User: The target is translation elongation factor-like protein from Candidatus Heimdallarchaeota archaeon: MLAEEKVGEVFKFFAEPSVAAINVSDEIKIGDEIQFLGATTCFKMKVKSMEIEGESVEKVTAGQKVGIKVPERVRPNDEVYRVTE
The starting antibody Fv, numbered sequentially along each chain, is: VH: EVQLQESGPSLVKPSQTLSLTCSVTGDLITSNIWSWIRKFPGNKLEYMGYIDDDGSTGYHPSLKSRISITRDTSKNQHYLQLSSVTTEDTATYYCANGLPEYWGEGTLVTVSA VL: DIVLTQSPATLSVTPGDSVSLSCRASQSVSIMLHWYQQKSHESPRLLIKYVSRRESGIPSRFSGSGSGTDFTLSINSVETEDFGMYFCQQALGSDMTFGGGTKLEIK

A model of the two together, with the target as the first chain:
């Protein structure tokens, strides 16, 4: 249903590679389902890859900045939630 | 804390252009989406349009021929222009950010001959 | 245009009553539905975003529910500070729209 736990917030979108740069506030792992919510943003995705400073990672925790390729445009201050159903 | 303040004339004559300024403190206008909303007599709200973090705009279809939202990033301000006003444009005008989350205090604009 | 219909137009209650305010959309807005409060001589205040997510600082007596086309704002045990106008807003369509509002007033 609705995402329940906030795991991050977008601070930049890189349009050409379609990557959201996210300030992480709670753990995100490969395989998680996450939802982006913003003024005009509403989509879910499965986390298939993540990068910190160009290096692939499998898990990120609060305080880190992560890049995640996204299927749609996101904007600064869009919120990221973990989906739990 | 983000603060928004509308400014501009409170009285505009029919057929003229309504021009308002939104001054933003506590955040950069390049880091969010910014919008204009108006409240008509009788408590009806209308979302007029927005200017995105990259400067692109979106407008309500009914206003598209008359509305312009612009910005000056060096002053941290964004602007509303509404041309060819009539008495039906009398309303309290608000600027806001995001969803919106934060709204300005609002400014009443009366369109009257 | 997506039309949001709010009902009732006016709701008269005594402090301590629990109430539900309805917002119905003319077509699905998914979860892109927000609720605002506006008291006399104040600017609107975001209460609930994305149907059910309470904004920071909003008392727990406010809650939201629904999906698609039918949405509800619930206020458990209305307090005197809660009287005022309540608006829903959709953000899914090509234009954003507000409902006509519900006035919550003291009986």
């Amino acid at each position: 249903m609705l995402a329940e736990e906030k795991v991050g917030e977008v601070f930049k979108f890189f349009a050409e590679p379609s990557v959201a740069a996210i300030n992480v506030s709670d753990e995100i792992k490969i395989g998680d389902e996450i939802q982006f919510l913003g003024a005009t943003t509403c989509f879910k995705m499965k986390v298939k890859s993540m990068e910190i400073e160009g290096e692939s990672v499998e898990k990120v925790t609060a305080g880190q900045k992560v890049g995640i390729k996204v299927p749609e445009r996101v904007r600064p201050n869009d919120e990221v939630y973990r989906v739990t159903e | 804390e983000v603060q928004l303040q509308e400014s501009g004339p409170s009285l505009v004559k029919p057929s003229q252009t309504l021009s308002l300024t939104c001054s933003v403190t506590g955040d950069l206008i390049t880091s969010n989406i910014w919008s204009w909303i108006r409240k008509f007599p009788g408590n009806k709200l209308e979302y007029m349009g927005y200017i995105d973090d990259d400067g692109s705009t979106g407008y309500h279809p009914s206003l598209k021929s008359r509305i312009s939202i612009t910005r000056d990033t060096s002053k941290n301000q964004h602007y509303l222009q509404l041309s060819s006003v009539t008495t039906e444009d009398t309303a309290t005008y608000y600027c806001a950010n995001g969803l919106p989350e934060y709204w300005g205090e609002g400014t009443l604009v009366t369109v009257s001959a | 245009d997506i039309v949001l219909t709010q009902s009732p137009a006016t709701l008269s209650v005594t402090p301590g009553d629990s109430v539900s305010l309805s917002c119905r959309a003319s077509q699905s807005v998914s979860i892109m539905l927000h609720w605002y409060q506006q008291k006399s001589h104040e600017s609107p205040r975001l209460l609930i975003k994305y149907v059910s997510r309470r904004e920071s600082g909003i008392p727990s007596r406010f809650s939201g529910s629904g999906s698609g086309t039918d949405f509800t704002l619930s206020i458990n045990s209305v307090e005197t500070e809660d009287f005022g106008m309540y608006f829903c807003q959709q953000a899914l369509g090509s234009d954003m729209t507000f409902g006509g509002g519900t006035k919550l007033e003291i009986k």

Advisor: Every structure and effect described here is predicted, and none is measured.

User: What does H:p.Asp52Asn do in the heavy chain?

Advisor: H:Asp52 forms salt bridges with target Arg73 and Arg75. The variant is expected to bind about as well as the start, which remains the parent. Asparagine still rests against Arg75, and H:Asp53 gains a bridge to that arginine, which may offset the lost charge.

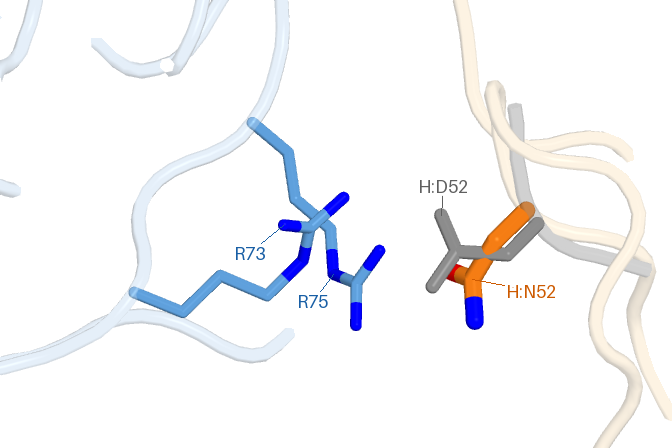
H:p.Asp52Asn beside target Arg73 and Arg75, with the old side chain gray, the new one orange and target residues blue. Throughout, dashed lines are the polar contacts of just the one model drawn; the text counts only contacts that most of the models share.

User: What about H:p.Asn32Asp with the light-chain changes L:p.Ile31Leu and L:p.Met32Lys?

Advisor: H:Asn32 grazes target Asn77, while L:Ile31 and L:Met32 lie against target Leu37 and Cys42, respectively. This is expected to be a far weaker binder. No reliable pose emerges. Lysine may suit the nonpolar contact poorly, but its effect isn't isolated.

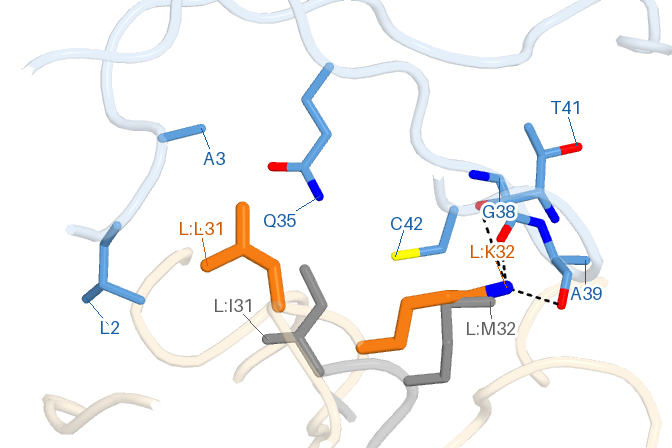
L:p.Met32Lys and L:p.Ile31Leu near target Gln35, Gly38 and Cys42.

User: And H:p.Asn32Asp with H:p.Leu99Lys and L:p.Tyr50Ala?

Advisor: H:Asn32 brushes target Asn77, and H:Leu99 skims Gly38 and Ala39. L:Tyr50 covers target Leu37 and hydrogen-bonds to the Gly38 backbone. A weaker binder is expected. The aspartate hydrogen-bonds to target Asn77 and the lysine bridges to Glu79, but alanine loses the backbone bond and L:Ile31 leaves Leu37. Such losses may outweigh the polar gains.

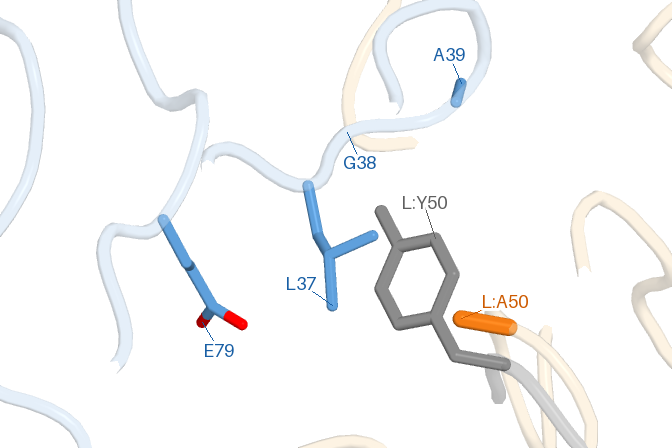
L:p.Tyr50Ala with target Leu37, Gly38 and Glu79.

User: How do H:p.Ser31Asn and H:p.Ser56Asp fare?

Advisor: H:Ser31 bonds through its backbone to target Asn77, and H:Ser56 has no lasting contact. Expected binding is essentially unchanged. The bond survives, presumably because it needs no particular side chain, and H:Asp56 finds no steady partner.

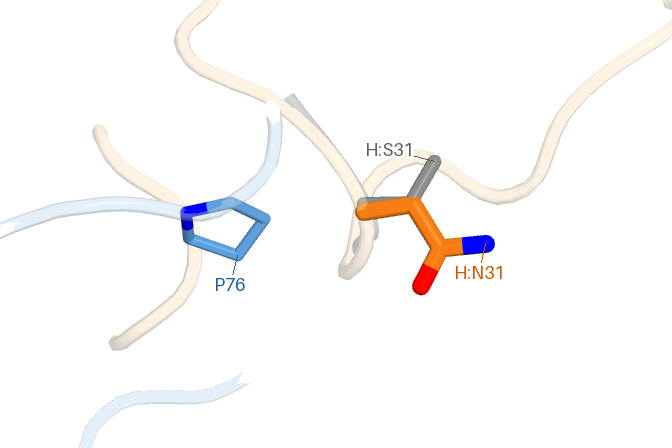
H:p.Ser31Asn beside target Pro76.

User: What happens with H:p.Ser31His, H:p.Asp53Glu and L:p.Met32Tyr?

Advisor: H:Ser31 bonds to target Asn77, H:Asp53 pairs with Arg73 and touches Pro76, and L:Met32 meets Cys42. The variant is expected to be a much weaker binder. It has no dependable pose. All three side chains grow, so crowding is possible.

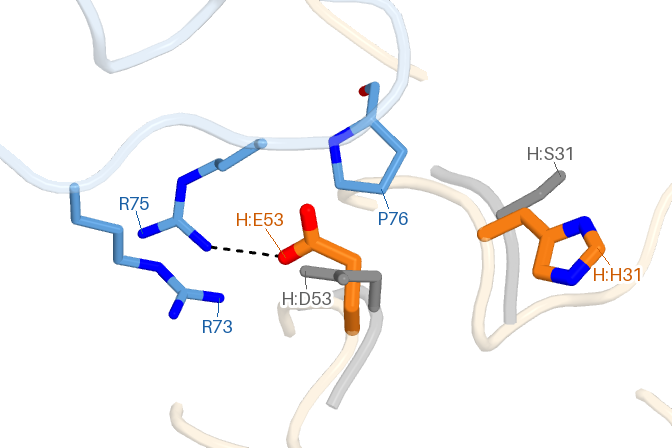
H:p.Asp53Glu and H:p.Ser31His near target Arg73, Arg75 and Pro76.

User: What about H:p.Ser31Gly, H:p.Ile33Gln and L:p.Tyr50His?

Advisor: On the target, H:Ser31 bonds to Asn77, H:Ile33 touches Ala39, and L:Tyr50 holds Leu37 and Gly38. A comparable binder is expected, so the parent stays. Glycine and histidine lose their predecessors' hydrogen bonds, though histidine still covers Leu37. New bonds from H:Gln33 to target Thr40 and from H:Asn32 to Asn77 may compensate.

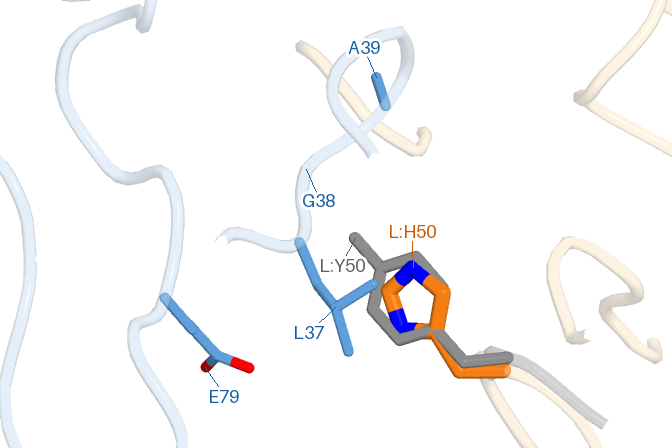
L:p.Tyr50His with target Leu37, Gly38 and Glu79.

User: And H:p.Asp52Asn, H:p.Gly98Arg and L:p.Tyr50Val?

Advisor: H:Asp52 pairs with both target arginines, H:Gly98 grazes Ala39, and L:Tyr50 engages Leu37 and Gly38. This is expected to be a far weaker binder, and its placement is uncertain. Since the asparagine alone is neutral, suspicion falls on the bulky new arginine, the lost tyrosine or both.

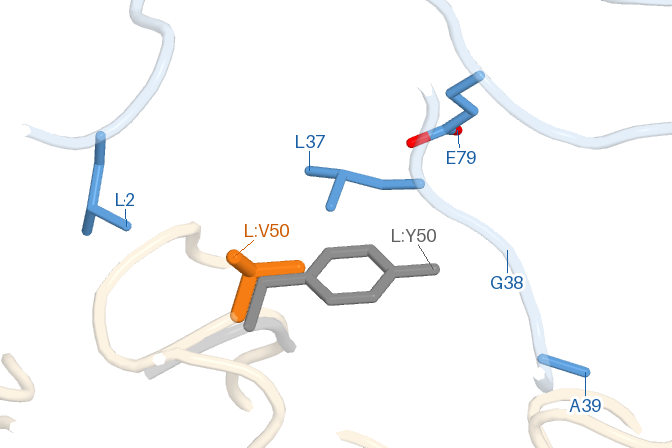
L:p.Tyr50Val, overlaid on the parent's pose, near target Leu37 and Gly38.

User: What does L:p.Ser52Ala do?

Advisor: L:Ser52 makes no stable target contact. The variant is expected to be neither stronger nor weaker. Alanine makes none either, suggesting the hydroxyl is dispensable.

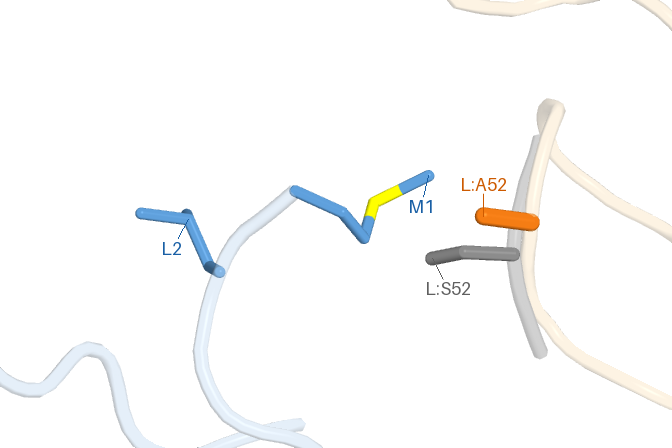
L:p.Ser52Ala near target Met1 and Leu2.

User: How about L:p.Ser30Arg with L:p.Arg53Val?

Advisor: L:Ser30 lacks a steady partner, and L:Arg53 leans on target Tyr81. This is expected to be a stronger binder and becomes the parent. L:Val53 settles against target Leu2 and Ala3, while L:Arg30 just reaches Cys42. Valine's nonpolar fit may help, though neither change is tested alone.

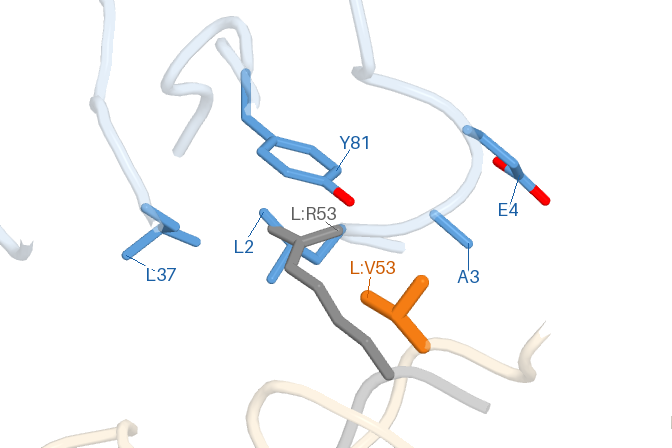
L:p.Arg53Val with target Leu2, Ala3 and Tyr81.

User: What about H:p.Asp52Glu, L:p.Tyr50Phe and L:p.Val53Thr?

Advisor: H:Asp52 bridges both target arginines, L:Tyr50 now bonds to the Leu37 and Gly38 backbones, and L:Val53 touches Leu2 and Ala3. A much weaker binder is expected. Glutamate bridges only to target Arg75, phenylalanine packs without hydrogen bonds, and threonine merely grazes Tyr81. Each loss could contribute.

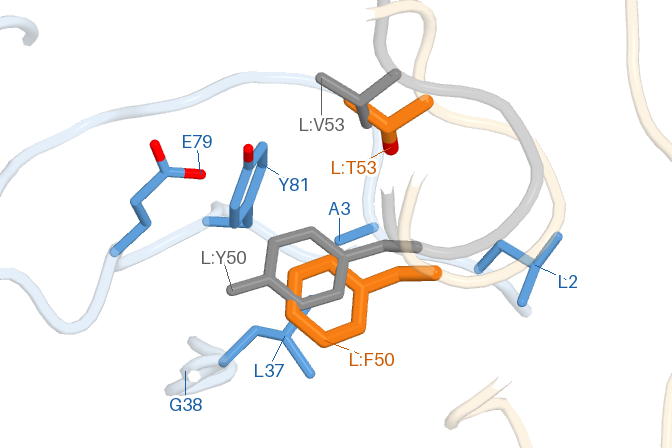
L:p.Tyr50Phe and L:p.Val53Thr near target Leu2, Leu37, Gly38 and Tyr81.

User: And H:p.Asp52Glu with H:p.Leu99Ile and L:p.Tyr50Arg?

Advisor: H:Asp52 holds the target arginines, H:Leu99 meets Gly38, and L:Tyr50 bonds to Leu37 and Gly38. The combination is expected to be a far weaker binder. Without a trustworthy pose, contacts can't explain why.

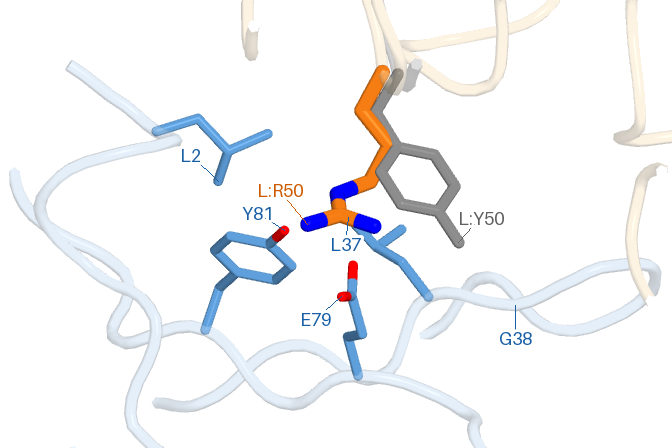
L:p.Tyr50Arg, overlaid on the parent's pose, near target Leu37, Gly38 and Glu79.

User: What do H:p.Tyr50Gln and L:p.Met32Gln do?

Advisor: H:Tyr50 rests on target Thr40, and L:Met32 on Cys42. The expectation is a much weaker binder. L:Gln32 keeps its contact, but H:Gln50 loses touch with the target and H:Ile33 shifts from Ala39 to Arg75. Polar amides probably replace the original packing poorly.

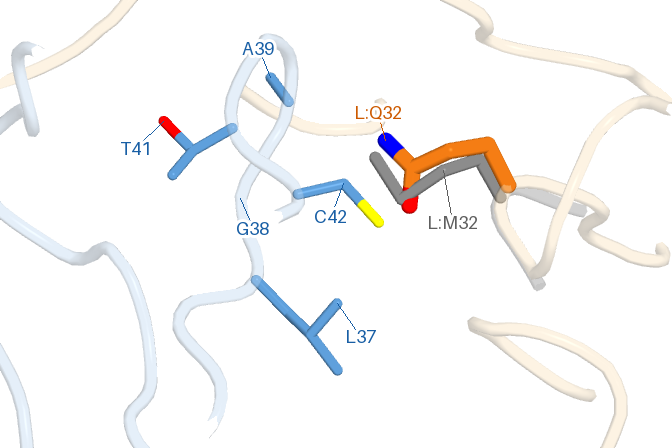
L:p.Met32Gln beside target Thr41 and Cys42.

User: What about H:p.Asp52Gly?

Advisor: H:Asp52 forms salt bridges with target Arg73 and Arg75. The variant is expected to be a stronger binder and is the new parent. Glycine hardly contacts Arg75, but H:Asp54 gains a bridge to it. Since asparagine removes the charge without benefit, extra room or loop flexibility is the likelier cause.

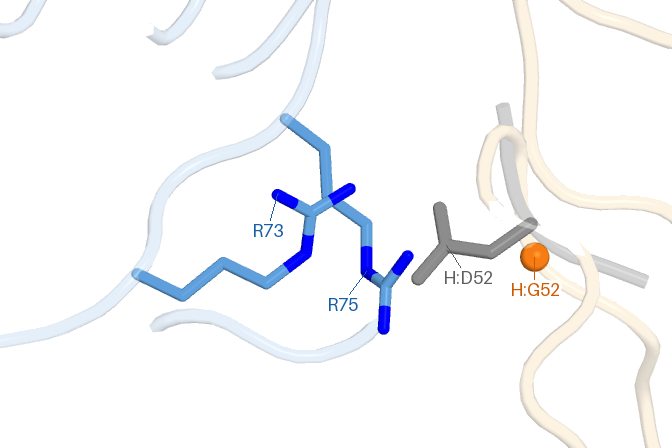
H:p.Asp52Gly beside target Arg73 and Arg75.

User: How do H:p.Leu99Arg and L:p.Tyr50Ile fare?

Advisor: H:Leu99 lies on target Gly38 and Ala39, and L:Tyr50 bonds to the Leu37 and Gly38 backbones. A far weaker binder is expected. Arginine keeps leucine's contacts, while isoleucine touches target Leu37 and Tyr81 without hydrogen bonds. That loss may matter, as may L:Val53 leaving Leu2 and Ala3.

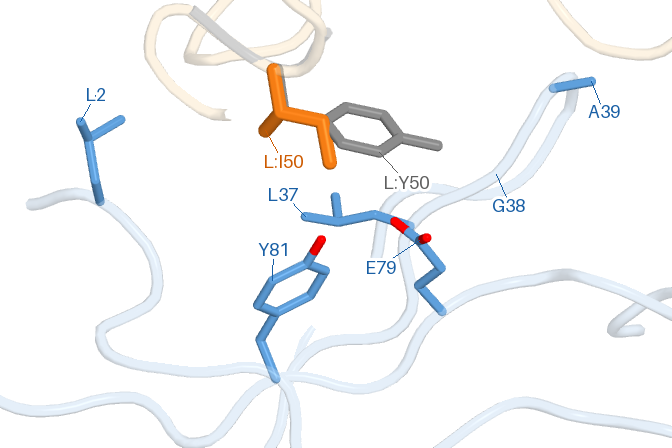
L:p.Tyr50Ile with target Leu37, Gly38 and Tyr81.

User: And H:p.Ile33Tyr with H:p.Leu99Ile?

Advisor: Both old residues touch target Ala39, and H:Leu99 also meets Gly38. This is expected to be a much weaker binder. Tyrosine spreads across target Ala39, Thr40 and Arg75, but H:Ile99 misses Gly38 and L:Tyr50 loses its Leu37 bond. The large ring may push the interface out of register.

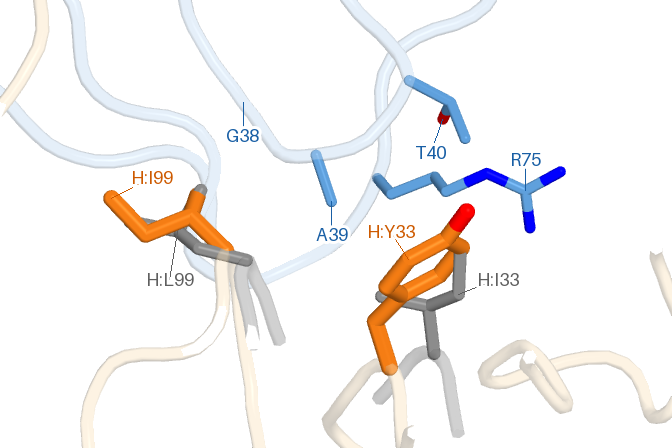
H:p.Ile33Tyr and H:p.Leu99Ile near target Gly38, Ala39, Thr40 and Arg75.

User: What happens with H:p.Ser56Asp, H:p.Leu99Ile and L:p.Ala91Gly?

Advisor: H:Ser56 now hydrogen-bonds to target Arg75, H:Leu99 covers Gly38 and Ala39, and L:Ala91 brushes Ala39. Expected to be a stronger binder, this variant becomes the parent. H:Asp56 bridges both target arginines as H:Asp54 releases Arg75. The other two positions keep their contacts, and L:Leu92 gains target Thr40 and Thr41. H:Asp56 finds no partner in the earlier variant retaining H:Asp52, so H:Gly52 may enable its bridges, though no single change can take the credit.

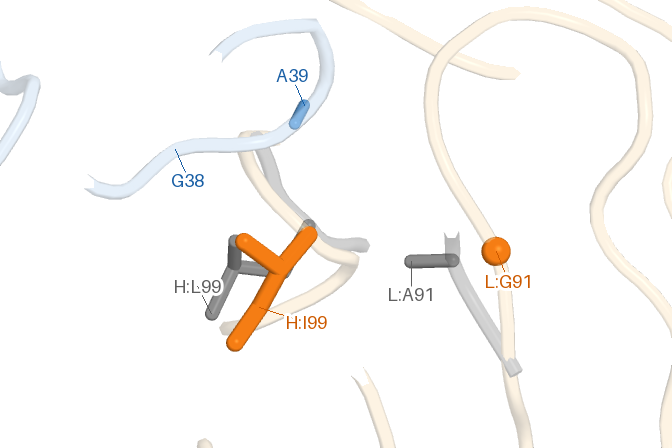
H:p.Leu99Ile and L:p.Ala91Gly beside target Gly38 and Ala39.

User: What about H:p.Asp53Tyr, L:p.Met32Thr and L:p.Lys49His?

Advisor: H:Asp53 bridges both target arginines, L:Met32 touches Cys42, and framework residue L:Lys49 pairs with Glu79. The variant is expected to be a far weaker binder. Tyrosine only packs against target Arg75 and Pro76, threonine keeps Cys42, and histidine hydrogen-bonds to Glu79. The lost salt bridges are a plausible cause.

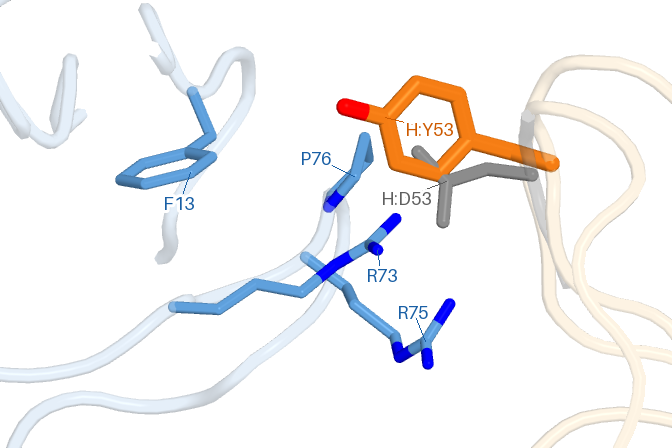
H:p.Asp53Tyr with target Phe13, Arg73, Arg75 and Pro76.

User: Which design comes out best?

Advisor: It carries H:p.Asp52Gly, H:p.Ser56Asp, H:p.Leu99Ile, L:p.Ser30Arg, L:p.Arg53Val and L:p.Ala91Gly. Its interface is confidently modelled, and it is expected to be a far stronger binder than the start: VH: EVQLQESGPSLVKPSQTLSLTCSVTGDLITSNIWSWIRKFPGNKLEYMGYIGDDGDTGYHPSLKSRISITRDTSKNQHYLQLSSVTTEDTATYYCANGIPEYWGEGTLVTVSA VL: DIVLTQSPATLSVTPGDSVSLSCRASQSVRIMLHWYQQKSHESPRLLIKYVSVRESGIPSRFSGSGSGTDFTLSINSVETEDFGMYFCQQGLGSDMTFGGGTKLEIK

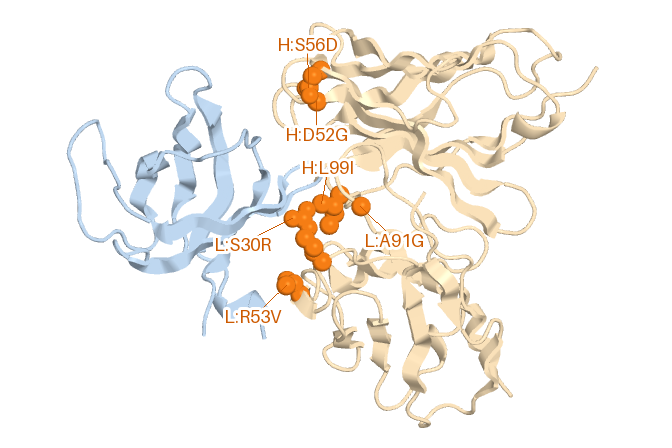
The final complex, with the target pale blue, the binder pale orange and changed side chains as orange spheres.

User: What does this target want from a binder?

Advisor: The predictions favor an acidic CDR-H2 facing target Arg73 and Arg75, with H:Asp53, H:Asp54 and H:Asp56 beside a small H:Gly52. They also favor a positive L:Lys49 opposite target Glu79.

The target stretch from Leu37 to Cys42 takes mostly nonpolar packing, from H:Ile33, H:Tyr50, H:Ile99, L:Ile31, L:Met32 and L:Leu92, with L:Val53 nearby on Tyr81. L:Tyr50 supplies both a ring for packing and a hydroxyl for the target backbone.

The predictions discourage added bulk at H:Ile33 or H:Asp53, glutamate in place of H:Gly52, and replacing L:Met32 or either Tyr50, although one variant tolerates L:His50. These cautions come from combined changes, so each is less certain than the predicted benefit of H:Gly52.